User: The target is a type II toxin-antitoxin system VapC family toxin from a Candidatus Pacearchaeota archaeon.

Target sequence: MEKVVRKICLDTDVLINMARDDSRTKEAIEAFDADFYTTTVNVFELWQGHRNGEETMELLEPLIKVGFDEKSAFTAGDIQRNLFNKGDVLDFRDLFIGAVCIRHDLELLTFNLKHFGRLKRFGLKLVRT

Starting antibody Fv, with each chain numbered sequentially: VH: EVQLQQSGAELVKPGASVKLSCTASGFELDTYFIHWVKQRPEQGLEWIGRIFAVPDQAKYDPKFQGKATITADTSSNSAYLQLSSLTSEDTAVYYCSRPGGRDGRDYWGQGTLVTVSA VL: DIQMTQSPSSLSASLGGKVTITCKASQDAYWRKAWYQHKPGKGPRLLIHYFRKLQPGIPSRFSGSGSGRDYSFSISNLEPEDIATYYCLQKRSPMTFGGGTKLEIK

Folding the sequences together gives this model.
């Protein structure tokens, strides 16, 4: 029987802490038996804010990158339409990251549980810490 | 299908220079690092350096500073390793590699043998 | 720079047996550790990325373990195709390899 491998997407705040060699984040990452991902939205966030491009690229190199593709765009649109009809609009950055994770069946590891918690009813899986 | 195809074996004289190529297929070079690795006979593997094709930035192990020059050409989807002032210690197999990626896999070229002989 | 001290440098074992190769890093490279197989005439083949994740198509008889600066790699139920040189590696710049372990099967 084949072992089911978790697919964990690392949010930007987690990636920043990894870049700083934060011991708590390091221990958490090492505890998971998982394939680690990030989204191209997260890549954009890291790249726009970086102070050292080589260090940023070294951090991203071992991660599987998933794009904001056409199916993710439809997923994001459906979610925002639902939220808008209820007067509850989500920031595009969180929406796009969440939609990629939902569409590609990735669990999201983030310190921003308040904002991403709003996407759980649309199928977003959050890593419990 | 992802592949890295390396140029053919080289027989060169001491003091000369050589330029090795590594051509990617199945992916765009401009979104990945390309690494170069040296293997001398009866010795282990040594990292030479890496390049990110856009903005064409290379980084080297200090022991290869001045010996190796790594470049890339996105129009030919190729990376290059130039070795200068060749000596017998440069006789080795040279590999290019693309680590990581969408599926988390490494890909390696087949290697290029460089023989430095008087 | 992170030095990788790999032992043993060579190893001889019987078919169906088990071998263990160890690697000690001078600094913790944490998720950036890997194990490679290298056969003459072919490029290195990634077996285990991060410190424990088997690559697709690699048999489950290959395994990795360890924490911090100490980690190990094992092959159980040895087969003739396992004759190769094995390397530990850390991928922080500059990337560094262990000295390698030549495995022979008698």
């Amino acid at each position: 029987m084949e072992k089911v491998v978790r697919k964990i997407c690392l949010d930007t705040d987690v990636l920043i802490n990894m870049a700083r060699d934060d011991s708590r984040t390091k221990e958490a990452i090492e505890a998971f038996d998982a394939d680690f991902y990030t989204t191209t939205v997260n890549v954009f966030e890291l790249w726009q804010g970086h102070r050292n491009g080589e260090e940023t690229m070294e951090l991203l190199e071992p991660l599987i990158k998933v794009g904001f593709d056409e199916k993710s765009a439809f997923t994001a649109g459906d979610i925002q339409r639902n939220l808008f009809n209820k007067g509850d609009v989500l920031d595009f950055r969180d929406l796009f990251i969440g939609a990629v994770c939902i569409r590609h069946d990735l669990e999201l590891l983030t310190f921003n549980l308040k904002h991403f918690g709003r996407l759980k009813r649309f199928g977003l899986k959050l890593v419990r810490t | 299908e992802v592949q890295l195809q390396q140029s053919g074996a080289e027989l060169v004289k001491p003091g000369a220079s050589v330029k090795l190529s590594c051509t990617a297929s199945g992916f765009e070079l401009d979104t990945y690092f390309i690494h170069w690795v040296k293997q001398r006979p009866e010795q282990g593997l040594e990292w030479i350096g890496r390049i990110f094709a856009v903005p064409d930035q290379a980084k080297y192990d200090p022991k290869f500073q001045g010996k190796a020059t790594i470049t890339a050409d996105t129009s030919s989807n190729s990376a290059y390793l130039q070795l200068s002032s060749l000596t017998s210690e440069d006789t080795a197999v040279y590999y290019c590699s693309r680590p990581g990626g969408r599926d988390g896999r490494d890909y390696w070229g087949q290697g290029t043998l460089v023989t430095v002989s008087a | 720079d992170i030095q990788m001290t790999q032992s043993p440098s060579s190893l001889s074992a019987s078919l169906g047996g088990k071998v263990t190769i160890t690697c000690k890093a001078s600094q913790d490279a944490y998720w950036r550790k890997a194990w490679y197989q290298h056969k003459p005439g072919k490029g290195p083949r990634l077996l285990i990325h991060y410190f424990r994740k088997l690559q697709p198509g690699i048999p489950s008889r290959f395994s990795g373990s360890g924490s911090g600066r100490d980690y190990s790699f094992s092959i159980s139920n040895l087969e003739p195709e396992d004759i190769a040189t094995y390397y530990c590696l850390q991928k922080r710049s500059p990337m560094t390899f262990g000295g390698g372990t030549k495995l022979e099967i008698k």

Model: The structures and binding effects that follow, however plausible, are computed rather than measured.

User: If VH Phe52Asn/Asp103Leu and VL Arg32Lys/Arg92Tyr were the only differences from the start, would binding remain the same?

Model: No, it is predicted to fall sharply. At the start, VH Phe52 rests against target Met57 and VL Arg92 forms a salt bridge with target Asp21, while the other two make little contact. The candidate has no reliable pose, but losing both a hydrophobic contact and a charge pair is a plausible cause. The start remains the running best.

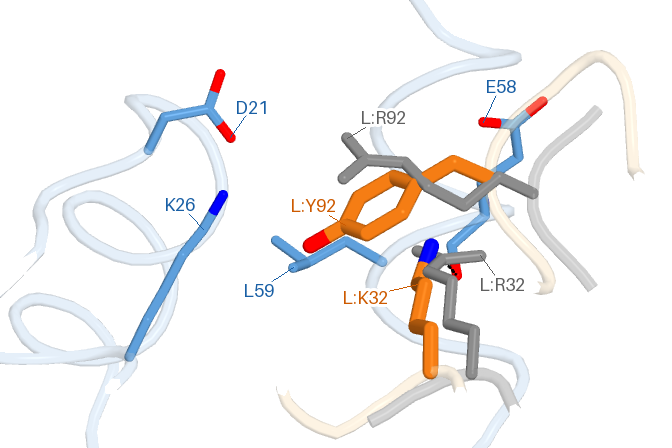
VL Arg32Lys/Arg92Tyr, with old side chains in gray, new ones in orange and target Asp21, Lys26, Glu58 and Leu59 in blue. Only one of the repeated predictions is pictured each time, with dashes for its possible hydrogen bonds; a bond that most other predictions lack is treated as absent in the text.

User: If we make VH Asp103Leu and VL Tyr30Ser, do we lose affinity?

Model: Yes, predicted affinity falls. VL Tyr30 in CDR-L1 lies against target Lys26, and VH Asp103 in CDR-H3 only grazes target Ile64. Serine offers less packing surface and leucine removes a charge, but the new arrangement is too uncertain to say which matters.

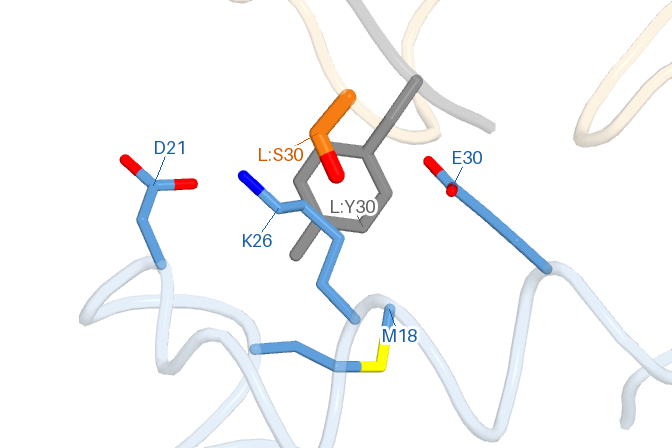
VL Tyr30Ser near target Met18, Asp21, Lys26 and Glu30.

User: Would VH Arg50Tyr/Asp103Asn be a stronger or a weaker candidate?

Model: Weaker, the prediction suggests. VH Arg50 in CDR-H2 forms a salt bridge with Glu58 on a target helix, which neutral tyrosine cannot do. That seems likelier to matter than the peripheral VH Asp103, though the mutations come together and their contacts are unresolved.

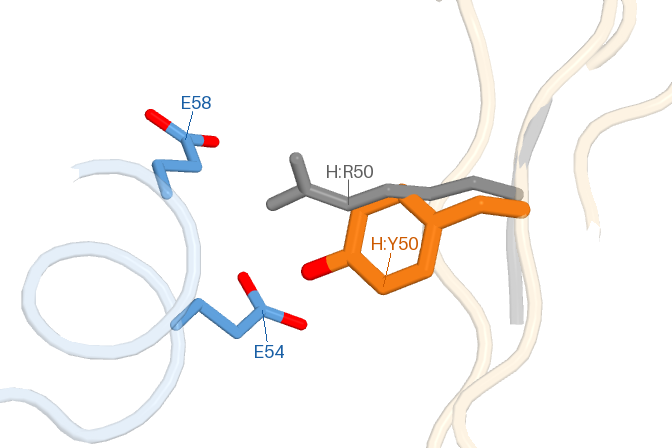
VH Arg50Tyr, laid onto the earlier pose, beside target Glu54 and Glu58.

User: How would VH Arg50Tyr/Gly101Ser with VL Tyr30Arg/Ser93Thr change engagement with the target?

Model: It weakens modelled engagement, and no dependable pose emerges. The VH Arg50 salt bridge is again removed, and VL Arg30 may bring a positive charge near target Lys26. The smaller changes could disturb the hydrogen bond from VL Ser93 to target Glu58, or crowd the surface that VH Gly101 skims.

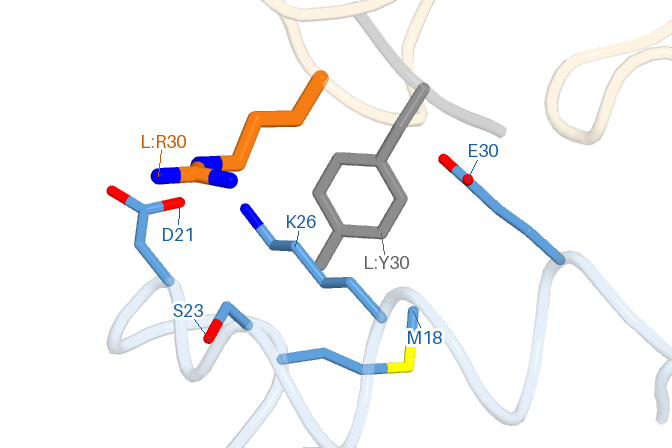
VL Tyr30Arg with target Asp21, Lys26 and Glu30.

User: Would you keep or drop VH Arg50Lys with VL Asp28Tyr/Trp31Asn/Phe51Tyr?

Model: Drop it; predicted binding suffers badly. VL Trp31 covers a hydrophobic patch of target Met18, Leu59 and Pro62, which small, polar asparagine is ill suited to do. The salt bridge from VL Asp28 to target Lys26 also goes. The other two mutations are conservative, but without a trustworthy pose neither can be cleared.

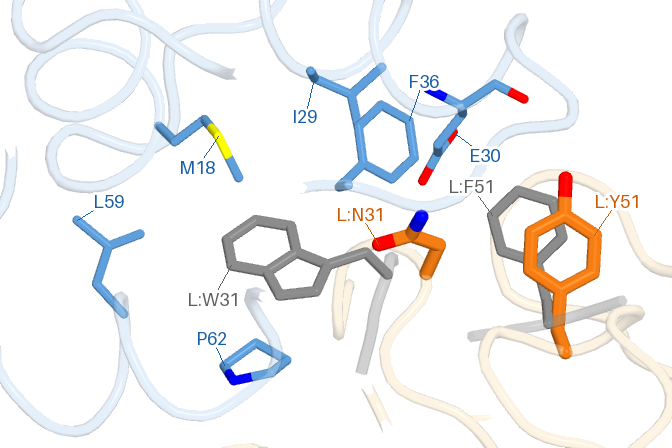
VL Trp31Asn/Phe51Tyr, laid onto the earlier pose, with target Met18, Glu30, Leu59 and Pro62.

User: If VH His35Trp/Gly100Ile/Arg102Phe and VL Arg52His were the only differences from the running best, would binding remain the same?

Model: No, a large decrease is expected. VH His35 hydrogen-bonds to target Glu61, and VL Arg52 to the backbone of target Glu30. VH Gly100 brushes target Glu61, and VH Arg102 target Ile64 and Lys65. Bulky hydrophobic groups may crowd Glu61 and deprive it of a polar partner, although their placement is unknown.

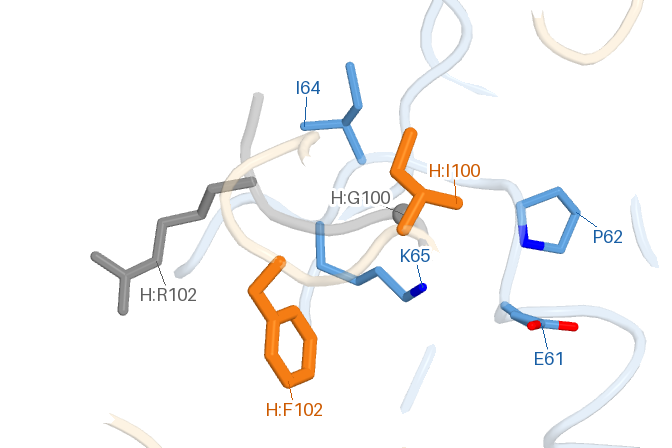
VH Gly100Ile/Arg102Phe near target Glu61, Pro62, Ile64 and Lys65.

User: If we make VL Arg32Tyr/Ser93Arg, do we lose affinity?

Model: No, predicted affinity stays about the same. VL Arg32 has no lasting contact, whereas tyrosine reaches target Leu59, and VL Trp31 adds packing against target Lys26. Meanwhile VL Arg93 loses the serine's hydrogen bond to target Glu58. Gains and losses may cancel, and the start remains the running best.

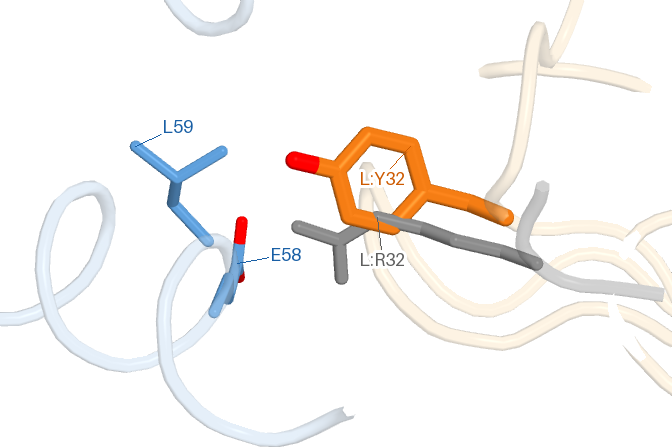
VL Arg32Tyr beside target Glu58 and Leu59.

User: Would VH Phe33Leu with VL Tyr30Thr/Trp31Glu/Phe51His be a stronger or a weaker candidate?

Model: Much weaker, by prediction. Four aromatic contacts change at once, including VH Phe33 against target Met57 and Glu61, and VL Phe51 against target Glu30. The new contacts cannot be assigned, but replacing VL Trp31 with glutamate probably puts a charge on hydrophobic surface within an already acidic site.

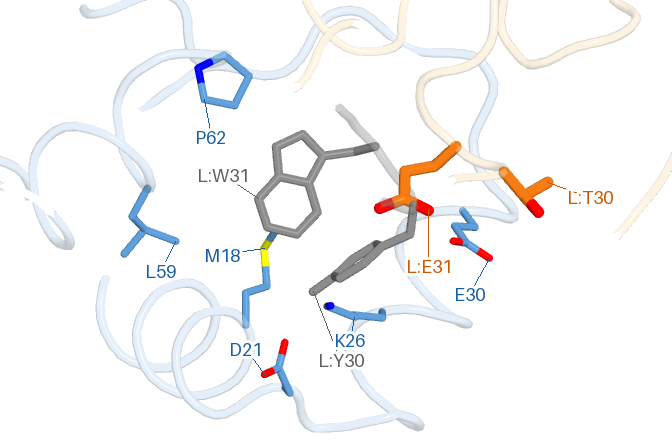
VL Tyr30Thr/Trp31Glu with target Met18, Lys26, Leu59 and Pro62.

User: How would VH Gly101Asp with VL Asp28Thr change engagement?

Model: It is predicted to weaken it. Threonine cannot keep the VL Asp28 salt bridge to target Lys26. VH Gly101 lightly touches target Glu61, Leu63, Ile64 and Lys65, so aspartate might meet repulsion or crowding, but the pose is too doubtful to show this.

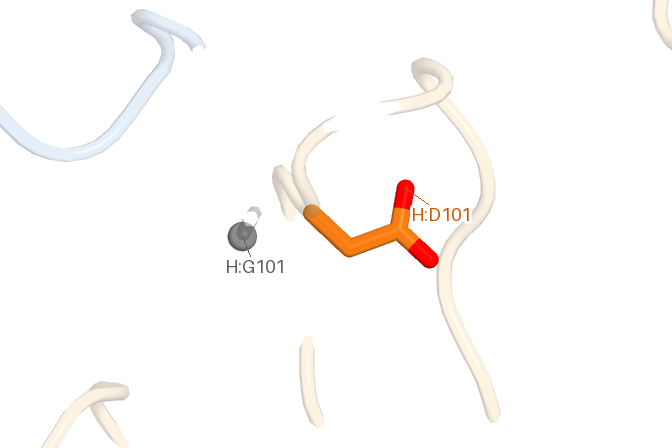
VH Gly101Asp, with no target residue close enough to be drawn.

User: Would you keep or drop VH Gly100Asn/Gly101Lys?

Model: Drop it; computed binding suffers. Both glycines only skim the target and the candidate has no settled pose, so contacts do not explain the loss. CDR-H3 may need glycine's small size or backbone freedom.

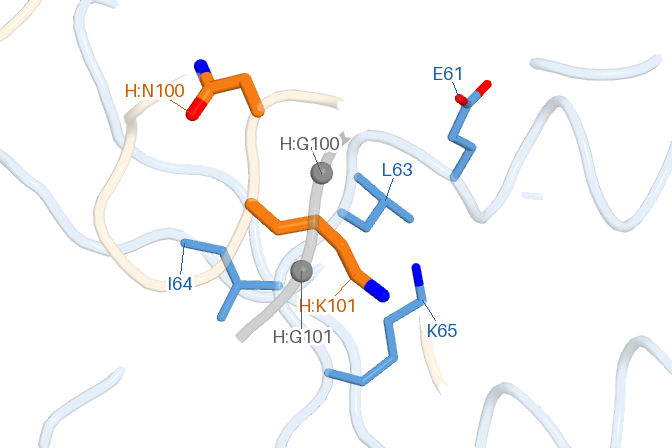
VH Gly100Asn/Gly101Lys near target Glu61, Leu63, Ile64 and Lys65.

User: If VH Arg50Lys and VL Tyr30Gln/Trp31Met/Ser93Asn were the only differences from the running best, would binding remain the same?

Model: No, it is expected to decrease. Lysine keeps the charge facing target Glu58 but lacks arginine's forked hydrogen-bonding group. Methionine stays hydrophobic but lacks the broad ring that meets target Met18, Leu59 and Pro62. Shape may therefore matter, though the pose is unclear and the other two mutations also alter contacting residues.

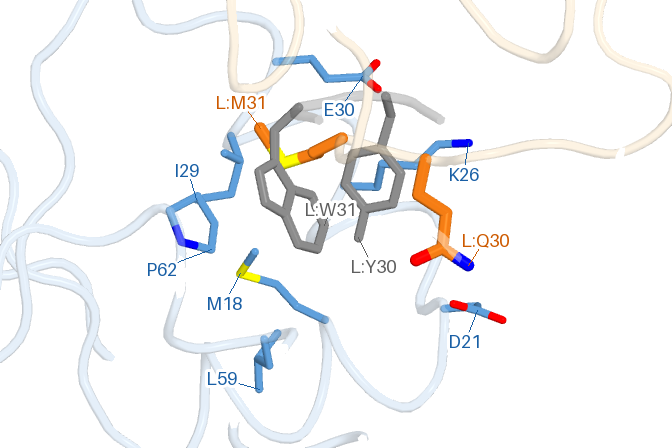
VL Tyr30Gln/Trp31Met with target Met18, Lys26, Leu59 and Pro62.

User: If we make VH Pro99Ser and VL Arg32Trp/Lys53Arg/Ser93Gly, do we lose affinity?

Model: No, we gain predicted affinity, and all four mutations enter the running best. VL Trp32 turns an idle position into packing against target Glu58, Leu59 and Pro62, with a hydrogen bond to the Glu58 backbone. In CDR-L2, VL Arg53 keeps the contact with target Ala34, reaches Val5 and forms salt bridges with Asp33 and Asp35. VH Ser99 still lies against target Glu61 and adds a hydrogen bond, while VL Trp31 and Phe51 gain packing. Together these seem to outweigh the lost VL Ser93 hydrogen bond.

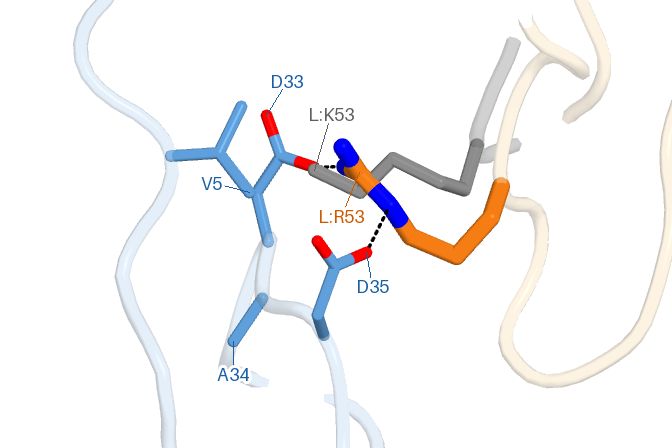
VL Lys53Arg with target Val5, Asp33, Ala34 and Asp35.

User: Would adding VL Tyr30Ile/Met95Arg give a stronger or a weaker candidate?

Model: Much stronger in the prediction, so it becomes the running best. VL Met95 in CDR-L3 has no stable contact, but arginine forms a salt bridge with target Glu61. VL Ile30 gives up the tyrosine's hydrogen bond and packing with target Asp21, and only grazes target Lys26.

The binder also shifts. VH His35 regains its hydrogen bond to target Glu61, VH Lys59 pairs with target Glu58, and VL Asp28 escapes the like charge of target Glu30. VL Trp31 trades target Ile29 and Pro62 for Leu59. Better charge matching is a likely reason, though neither mutation is tested alone.

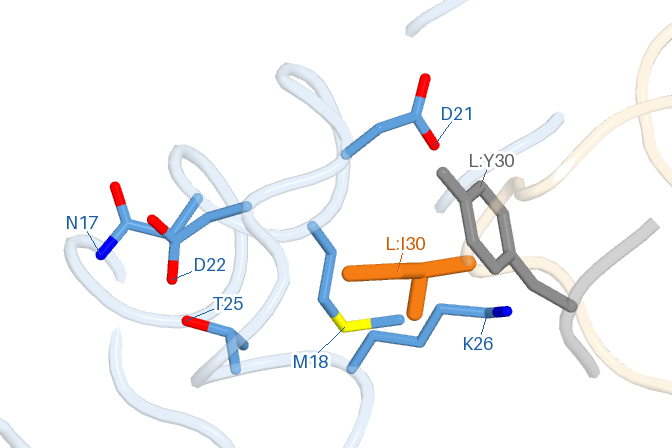
VL Tyr30Ile near target Met18, Asp21 and Lys26.

User: How would VH Phe33Tyr/Arg102Leu with VL Tyr50Leu/Lys91Leu change engagement?

Model: It greatly weakens predicted engagement. VL Leu50 still meets target Phe36 and Pro62, but loses the tyrosine's hydrogen bonds to their backbones and its packing with target Asp35. VH Tyr33 keeps target Met57 but loses Glu58 and Glu61. These losses are plausible causes, since the other two positions hardly touch the target, although VL Trp31 and Trp32 also exchange partners.

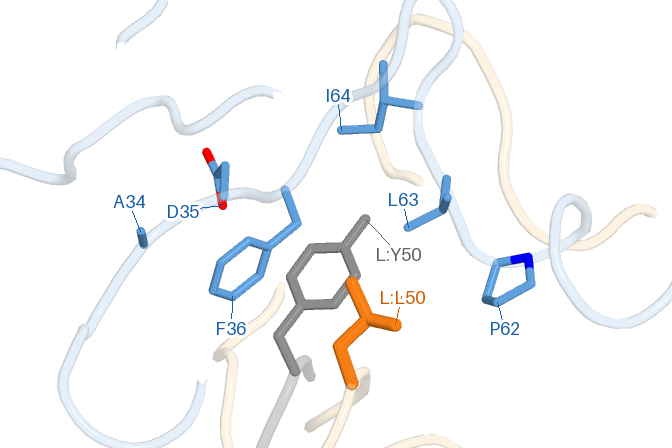
VL Tyr50Leu with target Asp35, Phe36 and Pro62.

User: Would you keep or drop VH Phe52Val/Gly101Asn/Asp103Gly with VL Ile30Thr?

Model: Drop it; modelled binding suffers. The smaller VH Val52 no longer reaches target Met57, and both CDR-H3 positions remain marginal. The pose shifts, separating VH Phe33 and His35 from target Glu61 and breaking the VH Arg50 salt bridge to target Glu58. New packing, including VL Thr30 against target Glu30, apparently does not compensate.

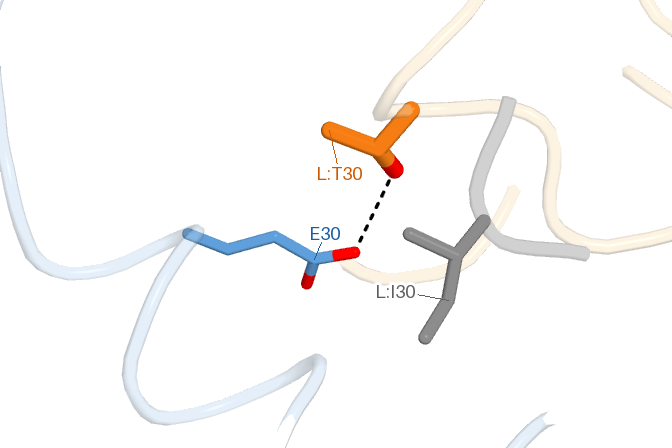
VL Ile30Thr beside target Glu30, with the old binder laid onto the new pose.

User: Which design is best overall?

Model: The one carrying VH Pro99Ser and VL Tyr30Ile/Arg32Trp/Lys53Arg/Ser93Gly/Met95Arg. It is predicted to bind far better than the start, with moderate confidence in its modelled interface.

Final sequence: VH: EVQLQQSGAELVKPGASVKLSCTASGFELDTYFIHWVKQRPEQGLEWIGRIFAVPDQAKYDPKFQGKATITADTSSNSAYLQLSSLTSEDTAVYYCSRSGGRDGRDYWGQGTLVTVSA VL: DIQMTQSPSSLSASLGGKVTITCKASQDAIWWKAWYQHKPGKGPRLLIHYFRRLQPGIPSRFSGSGSGRDYSFSISNLEPEDIATYYCLQKRGPRTFGGGTKLEIK

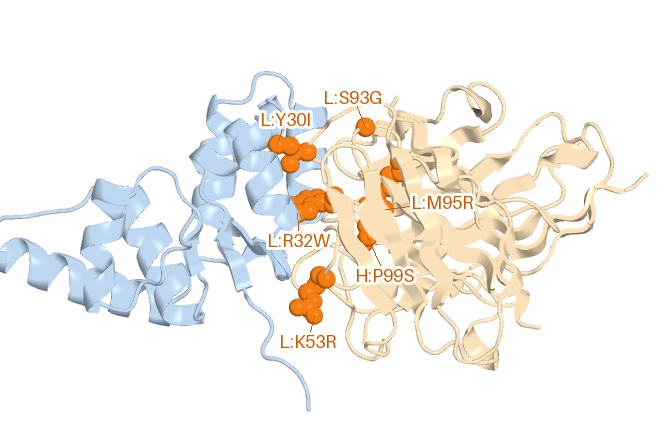
The final complex, with the target in pale blue, the binder in pale orange and side chains that differ from the start as orange spheres.

User: What does this target want from a binder?

Model: The predictions favor positive charges and hydrogen-bond donors facing its acidic residues. VH Arg50 pairs with target Glu54 and Glu58, helped at Glu58 by VH Lys59. VL Arg95 and VH His35 hold target Glu61, VL Arg92 meets target Asp21 and Glu55, and VL Arg53 meets target Asp33.

They also favor large aromatics on the hydrophobic surface. VL Trp32 sits among target Leu10, Met18, Ile29, Phe36, Pro62 and Leu63, VL Trp31 covers target Leu59, and VH Phe33 and Phe52 meet target Met57. VL Tyr50 and Arg52 add hydrogen bonds to the target backbone.

They disfavor shrinking those aromatics, removing those salt bridges, or enlarging VH Gly100 and Gly101. Positive charge appears to need a partner within reach, which VL Arg93 lacks. Because every candidate combines mutations, these preferences at single positions remain inferences.